The target is a DUF3795 domain-containing protein from Thermotogota.

Target sequence: MEELGFCGIDCTVCPAYQATIRNDAAMREKTAAEWTKMFGNDFEMEDIVCYGCQEREKPVFGYCDKCRVRLCALERGVLTCAECSDYVCEKLAEFYEQVPQEKARMDKRHEVFLRSQRPE

Starting nanobody, numbered sequentially along the chain: QVQLVESGGGLVQAGGSLRLSCAASGFTSPIYGAAWYRQAPGKEREWVAAISFFGLYTKYADSVKGRFTISRDNAKNTVYLQMNSLKPEDTAVYYCYVASGGSYWGQGTQVTVSA

Co-folded model of the target and the binder:
């Protein structure tokens, strides 16, 4: 089963998530070195921890702590943004321009959600 | 095998625009982030912009904020740098960096901005 973030990204492909759930120190060290080059900042092994976007109690990666989409979804208490009445909001629309496969998956999920809300 | 091919560089007048592309092929791991670096003659390579985890986060060096936009097309495994309002100080070789279970660099594309 996929580990979806609130916006529809598959957390299972993230090396910080994988290093965390596997408790893999070598992977964490490698990820820190790669992300240092990617972001132009120094990362250490201790910075590479993430239990997934939907986690409320265990650590998530620092960029996830600041993500407007995640913070909004947590405040509203939705399962994902596909189960939000404001789907697709401005935050999501801007993001989905760059990840059309994730949007397509979430559009289908939103359609299912809307049907489940219909009075029968 | 693994290849990163930059394109879109060239000569442009100040105030002009260029769009750089970095096409990635041969990767067996997901490309979870990319960045652009640049190196002017006689200077150290400097970080310019980054786009992480399927576009969830973008970050820019102060010198290019508001003028440059990094983006990616995951279906094409391609990363872009849209450069607007170019200045002579932006003249450099621009390098693509990709993180995908390792660190990978392109060969670079020359951008020259004339006064």
């Amino acid at each position: 089963m996929e580990e979806l973030g609130f916006c529809g990204i598959d957390c299972t492909v993230c090396p910080a998530y994988q290093a965390t759930i596997r408790n893999d120190a070598a992977m964490r060290e490698k990820t820190a070195a790669e992300w240092t080059k990617m972001f132009g900042n120094d990362f250490e092994m201790e910075d590479i921890v993430c239990y997934g976007c939907q986690e409320r109690e265990k650590p998530v990666f620092g960029y996830c702590d600041k993500c407007r989409v995640r913070l909004c979804a947590l405040e509203r208490g939705v399962l994902t943004c596909a189960e939000c009445s404001d789907y697709v909001c401005e935050k999501l629309a801007e993001f989905y321009e760059q990840v059309p496969q994730e949007k397509a998956r979430m559009d289908k999920r939103h359609e299912v959600f809307l049907r489940s809300q219909r009075p029968e | 095998q693994v290849q990163l091919v930059e394109s879109g560089g060239g000569l442009v007048q100040a105030g002009g625009s260029l769009r750089l592309s970095c096409a990635a092929s041969g990767f067996t791991s997901p490309i979870y982030g990319a960045a652009w670096y640049r190196q002017a003659p006689g200077k150290e390579r400097e970080w310019v912009a980054a786009i992480s985890f399927f576009g969830l986060y973008t970050k820019y060096a102060d010198s290019v904020k508001g003028r440059f936009t990094i983006s990616r097309d995951n279906a094409k495994n391609t990363v872009y740098l849209q450069m607007n309002s170019l200045k002579p100080e932006d003249t450099a070789v621009y390098y693509c960096y990709v993180a995908s279970g390792g660190s990978y660099w392109g060969q670079g594309t020359q951008v020259t901005v004339s006064a």

All structures and binding changes here come from computer prediction, with nothing measured at the bench.

## Candidate 1: S52->F

The small CDR2 residue S52 touches only target F39. With phenylalanine in its place, predicted affinity rises, and this becomes the template. The ring reaches target W35 and M38 as well as F39, probably filling a hydrophobic space that serine leaves open.

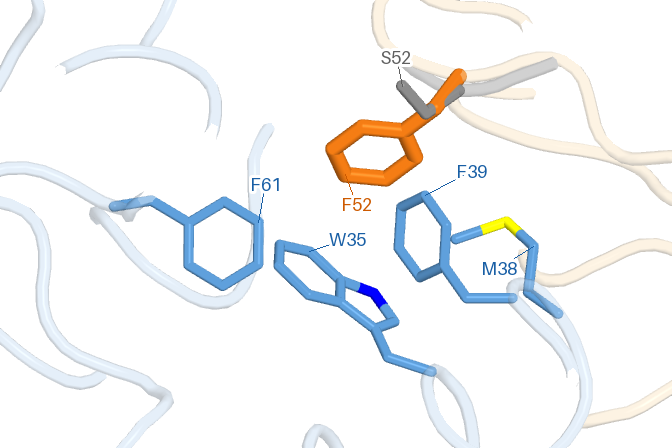
S52->F beside target W35, M38, F39 and F61, with the old side chain gray, the new one orange and the target blue. In every panel, a dashed line is a polar contact in that particular model; only those that persist from model to model count as bonds in the text.

## Candidate 2: F52->N + Y57->E + A99->V

In CDR2, F52 sits against target W35, M38 and F39, and Y57 against F39 and Y63. A99 in CDR3 grazes target E34 and M38. Predicted affinity falls sharply. N52 keeps only target F39 and E57 hardly reaches Y63, although V99 meets M38. Trading two rings for polar groups on a hydrophobic surface is the likely cost.

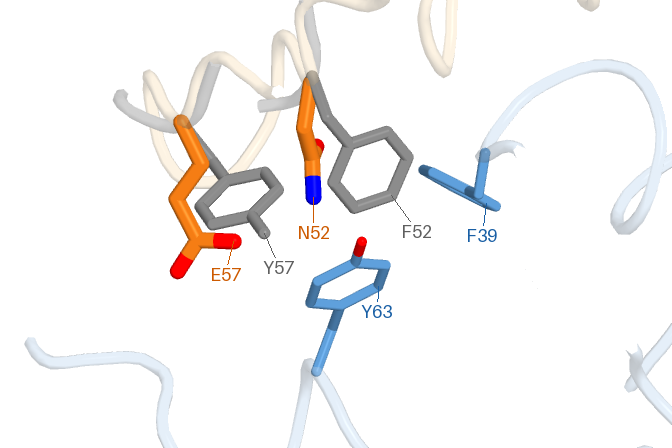
F52->N + Y57->E near target F39 and Y63, with the old binder overlaid on the new pose.

## Candidate 3: G33->F + Y57->M

G33 in CDR1 just brushes target M38, while Y57 rests on target F39 and Y63. The pair ranks far worse. No reliable binding pose emerges, so contacts cannot explain the drop or assign it to either swap.

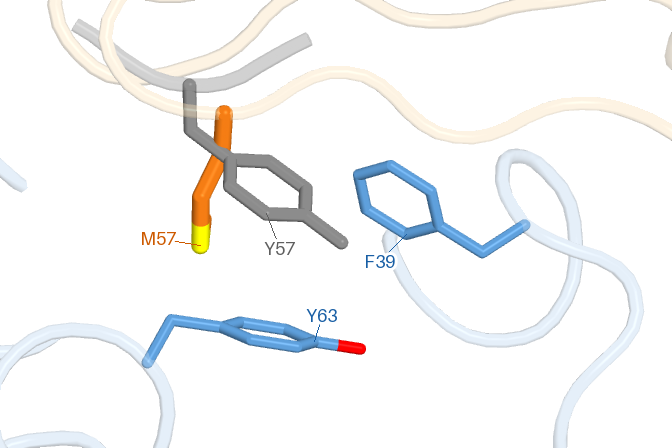
Y57->M shown with target F39 and Y63.

## Candidate 4: G33->F + Y97->P

G33, next to target M38, changes along with CDR3's Y97, which hydrogen-bonds to the backbone of target E34 and lies against K37 and M38. Predicted affinity falls. F33 reaches target W35, M38 and F39, but the binder's F52 loses M38, suggesting that the rings compete for space. P97 retains only target M38 and may also strain the strand leading into CDR3.

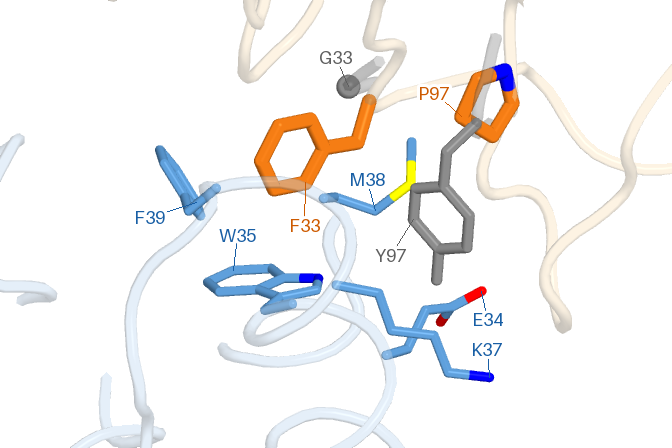
Y97->P + G33->F with target E34, W35, K37, M38 and F39.

## Candidate 5: Y57->F + T58->K

Y57 contacts target F39 and Y63, and its CDR2 neighbor T58 has no consistent partner. The candidate ranks better, and both swaps enter the template. F57 leaves target F39 and settles against Y63, C64 and C67, while K58 only skims Q98. Dropping the hydroxyl may suit this nonpolar patch, though neither swap is tested alone.

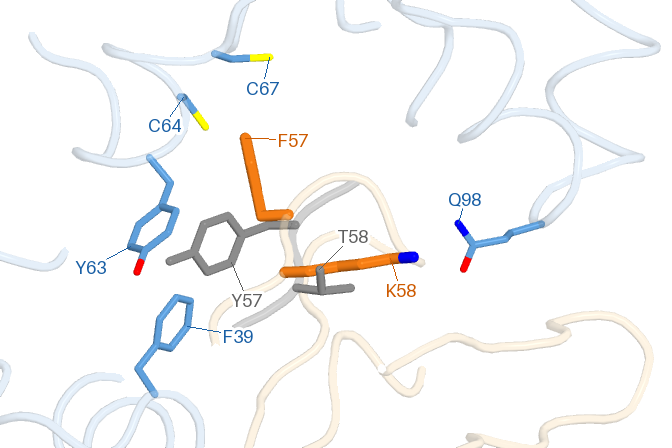
Y57->F + T58->K with target F39, Y63, C64, C67 and Q98.

## Candidate 6: G55->N + L56->F + S103->N

In CDR2, G55 lightly touches target F95 and Q98, and L56 nestles against I9 and F95. S103 in CDR3 grazes target E34 and K37. Predicted affinity falls. N55 gains target Q98, and N103 remains peripheral. F56 exchanges target I9 for C67, which the binder's F57 loses, so the larger ring may be crowding its neighbor.

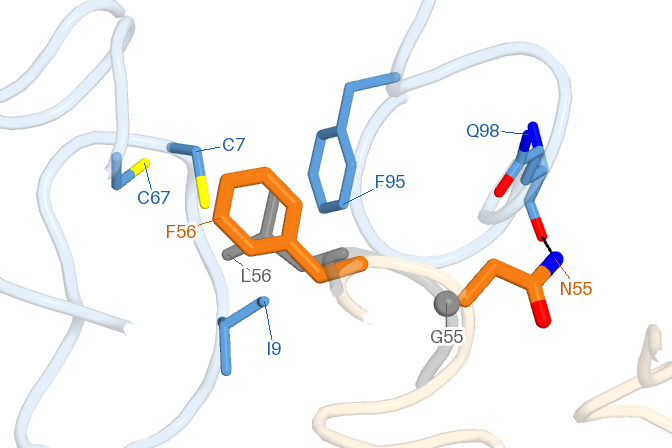
L56->F + G55->N with target C7, I9, C67, F95 and Q98.

## Candidate 7: Y32->P + Y97->W + A99->V

Y32 in CDR1 covers target P15 and W35. Y97 bonds to the backbone of target E34 and contacts K37 and M38, while A99 touches E34. The result ranks worse. W97 and V99 both contact target E34 and M38, but P32 has no stable partner. The backbone hydrogen bonds from binder G101 and G102 to target K30 and E34 also disappear, so losses in both loops probably outweigh the added packing.

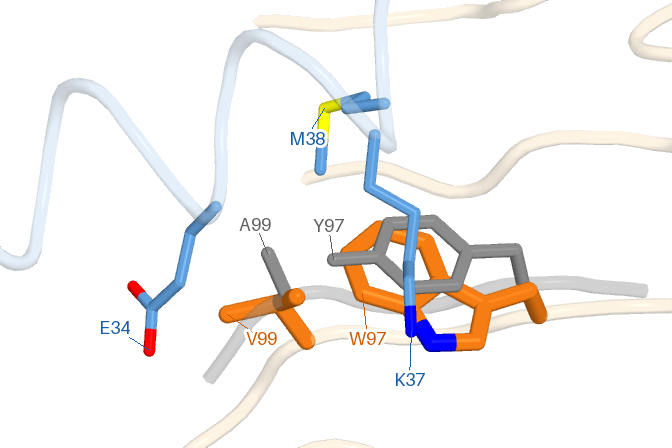
Y97->W + A99->V with target E34, K37 and M38.

## Candidate 8: F53->G + F57->R + G102->L

CDR2's F53 lies on target I9, C14 and C64, and F57 on Y63, C64 and C67. The backbone of G102 in CDR3 hydrogen-bonds to target E34. Predicted affinity falls steeply. L102 preserves that bond, but G53 makes only faint contacts and R57 keeps just target Y63. Removing two hydrophobic side chains, with a charge replacing one, is the likelier cause.

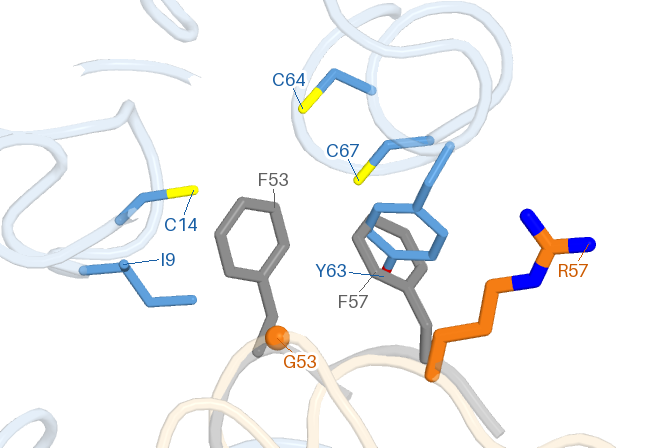
F53->G + F57->R with target I9, C14, Y63, C64 and C67.

## Candidate 9: F53->L + A99->L + G102->D

F53 contacts target I9, C14 and C64, while A99 touches target E34 and G102 bonds to it through the backbone. Predicted affinity rises, and all three swaps are carried forward. L99 adds target M38. D102 forms a salt bridge with target K30, despite sitting near the like-charged E34. L53 only brushes target I9, C64 and F95, so the gain plausibly comes from CDR3, though the three effects cannot be separated.

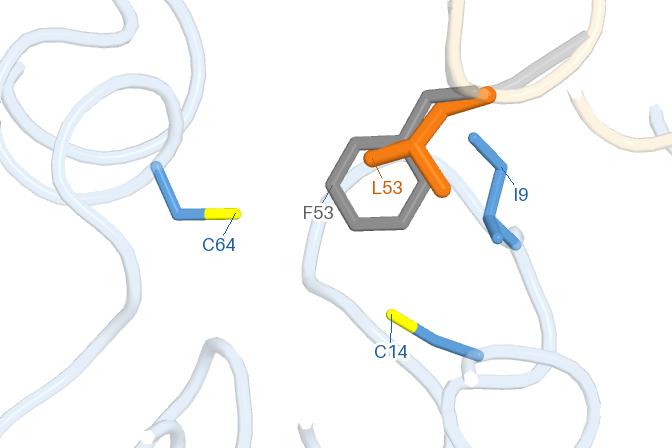
F53->L with target I9, C14 and C64.

## Candidate 10: F52->I + K58->T + D102->G

In this template F52 contacts target W35, M38, F39 and F61. K58 forms a salt bridge with target E94, and D102 with K30. The candidate ranks worse. I52 picks up target Y63 but loses W35 and F61. Both salt bridges vanish, as does the backbone bond from binder G101 to target K30. Any of these losses could contribute.

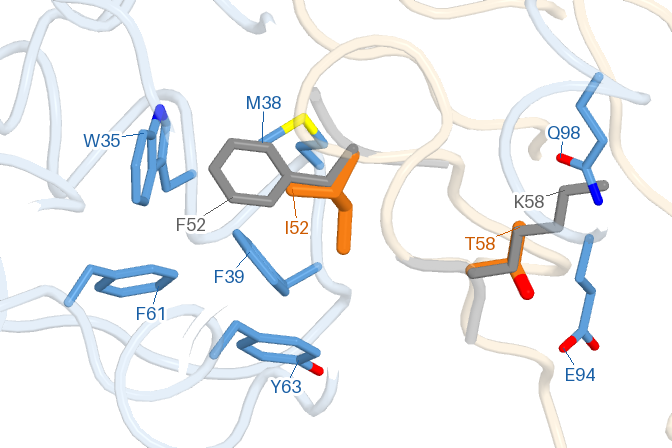
F52->I + K58->T with target W35, M38, F39, F61, Y63, E94 and Q98.

## Candidate 11: F52->H + F54->M

F52 occupies the cluster of target W35, M38, F39 and F61, while F54, also in CDR2, rests on target I9 and V13. A large fall in predicted affinity follows. H52 loses only target F61 and M54 only V13, and the binder's F57 slips off target C67. The drop seems large for those losses, and burying histidine's polar ring among hydrophobic residues may add a penalty.

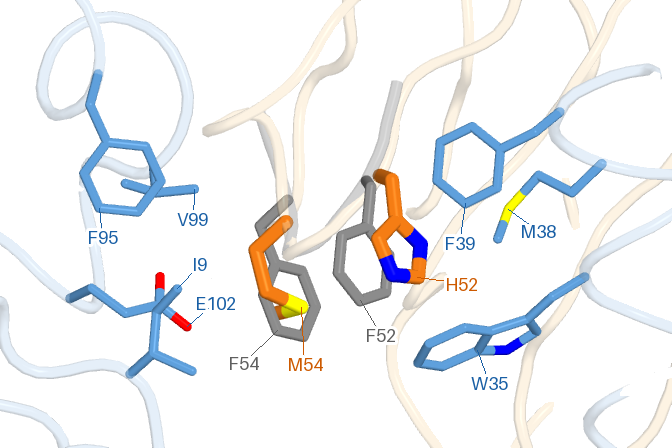
F52->H + F54->M with target I9, W35, M38, F39, F95, V99 and E102.

## Candidate 12: D102->E

The binder's D102 pairs with target K30 and lies close to target E34. Predicted affinity is essentially unchanged, and the template keeps aspartate. Glutamate has the same attractive and repulsive neighbors, so its extra length appears to matter little.

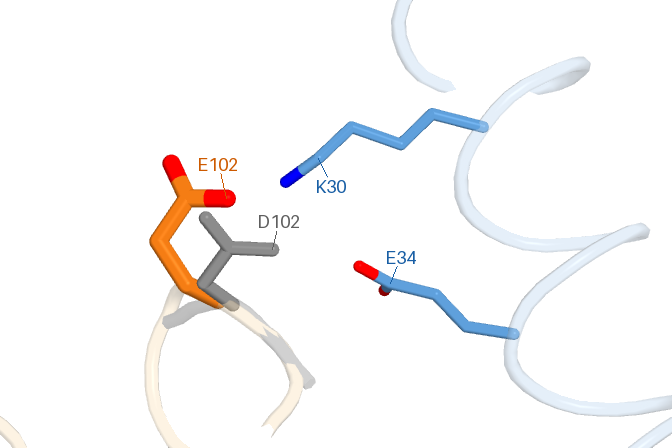
D102->E with target K30 and E34.

## Candidate 13: K59->M + G101->S

K59 in CDR2 hydrogen-bonds to target N41 and the backbone of F39. G101 in CDR3 bonds through its backbone to target K30. This pair ranks better and joins the template. M59 gives up both hydrogen bonds to lie against target F39 and Y63, while S101 keeps the K30 bond. Hydrophobic packing may be worth more here than lysine's polar contacts, although serine could also help.

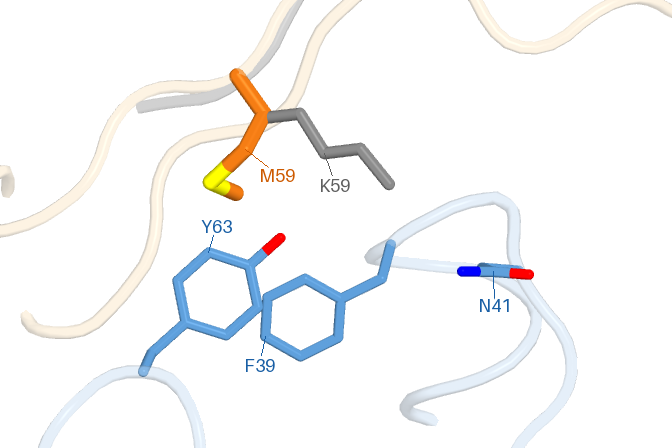
K59->M with target F39, N41 and Y63.

## Candidate 14: L53->F + F54->Y + M59->K

L53 sits loosely by target I9, C64 and F95. F54 contacts target I9, V13 and V99, and M59 contacts F39 and Y63. Predicted affinity falls. F53 engages target I9 and C14, and K59 recovers its hydrogen bonds, but Y54 keeps only target V99 and the binder's L56 loses I9. A hydroxyl that disturbs this nonpolar corner and the loss of methionine's packing are both plausible causes.

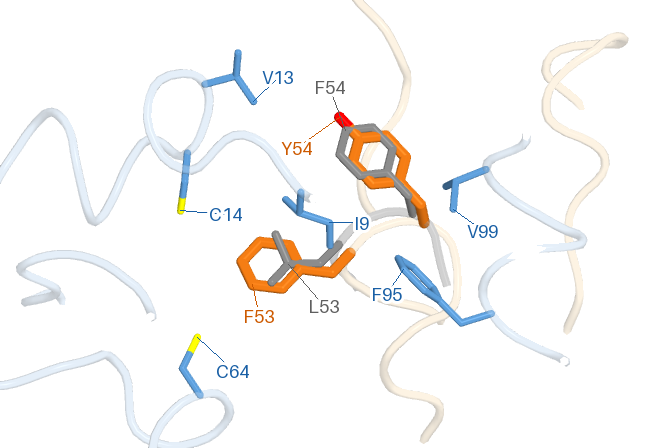
F54->Y + L53->F with target I9, V13, C14, C64, F95 and V99.

## Candidate 15: F52->V

F52, in contact with target W35, M38, F39 and F61, is the only residue changed. The candidate ranks worse. Valine holds target M38 and F39 but falls short of W35 and F61, as isoleucine does. Hydrophobicity alone seems insufficient without the reach of the ring.

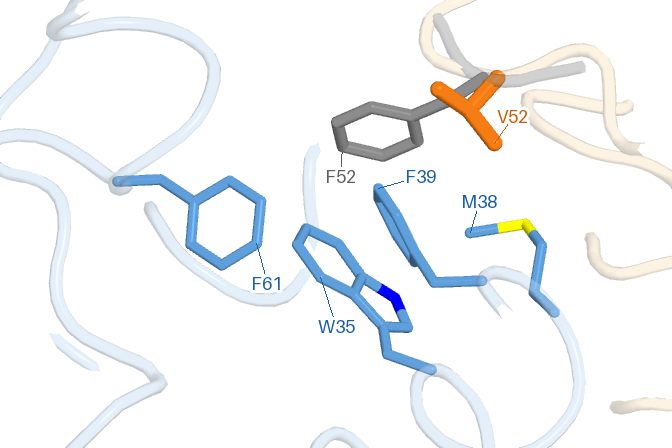
F52->V with target W35, M38, F39 and F61.

## Candidate 16: D102->R

This swap reverses the charge of D102, which sits between its salt-bridge partner, target K30, and target E34. Predicted affinity holds about steady, and the template is unchanged. R102 scarcely touches either residue, while binder Y97 and S103 gain hydrogen bonds to target E34. Either those compensate, or the salt bridge adds little with a like charge so close.

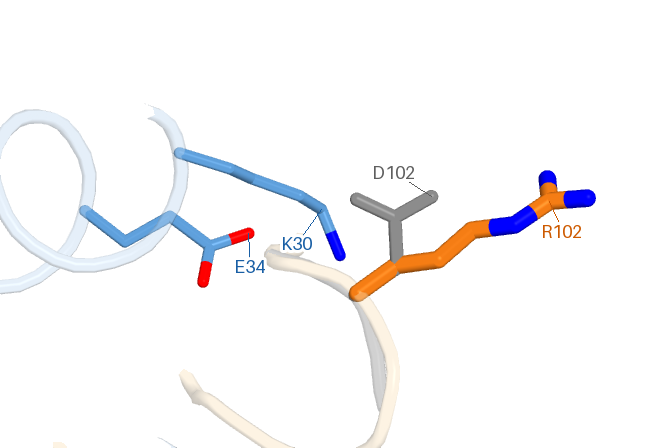
D102->R with target K30 and E34.

## What the predictions favor

The best design overall is candidate 13, which ranks far better than the start and has a confidently predicted interface. It carries S52->F + F53->L + Y57->F + T58->K + K59->M + A99->L + G101->S + G102->D.

Final sequence: QVQLVESGGGLVQAGGSLRLSCAASGFTSPIYGAAWYRQAPGKEREWVAAIFLFGLFKMYADSVKGRFTISRDNAKNTVYLQMNSLKPEDTAVYYCYVLSSDSYWGQGTQVTVSA

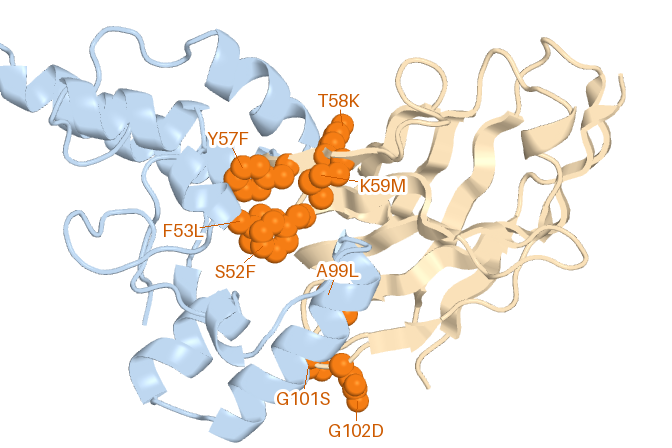
The final complex, with the target pale blue, the binder pale orange and side chains that differ from the start as orange spheres.

The predictions favor a hydrophobic CDR2. The clearest case is phenylalanine at binder position 52, filling the space among target W35, M38, F39 and F61, where serine and valine each rank worse in single-swap comparisons. Evidence from combined swaps supports F54 and L56 around target I9, F57 against target Y63 and C67, and M59 over target F39 and Y63.

Around this core, binder Y32 covers target P15 and W35, Y97 rests on target K37 and M38, and L99 on target E34 and M38. Framework residues Y37 and W47 hydrogen-bond to the backbone of target K37 and M38, though neither is varied. Binder position 102 is permissive, with aspartate, glutamate and arginine ranking alike.

The main thing to avoid is a small or polar residue at binder position 52. Charge at 57, phenylalanine at 33 or 56, methionine or tyrosine at 54, and proline at 32 or 97 also appear only in candidates with lower predicted affinity, though always alongside other swaps.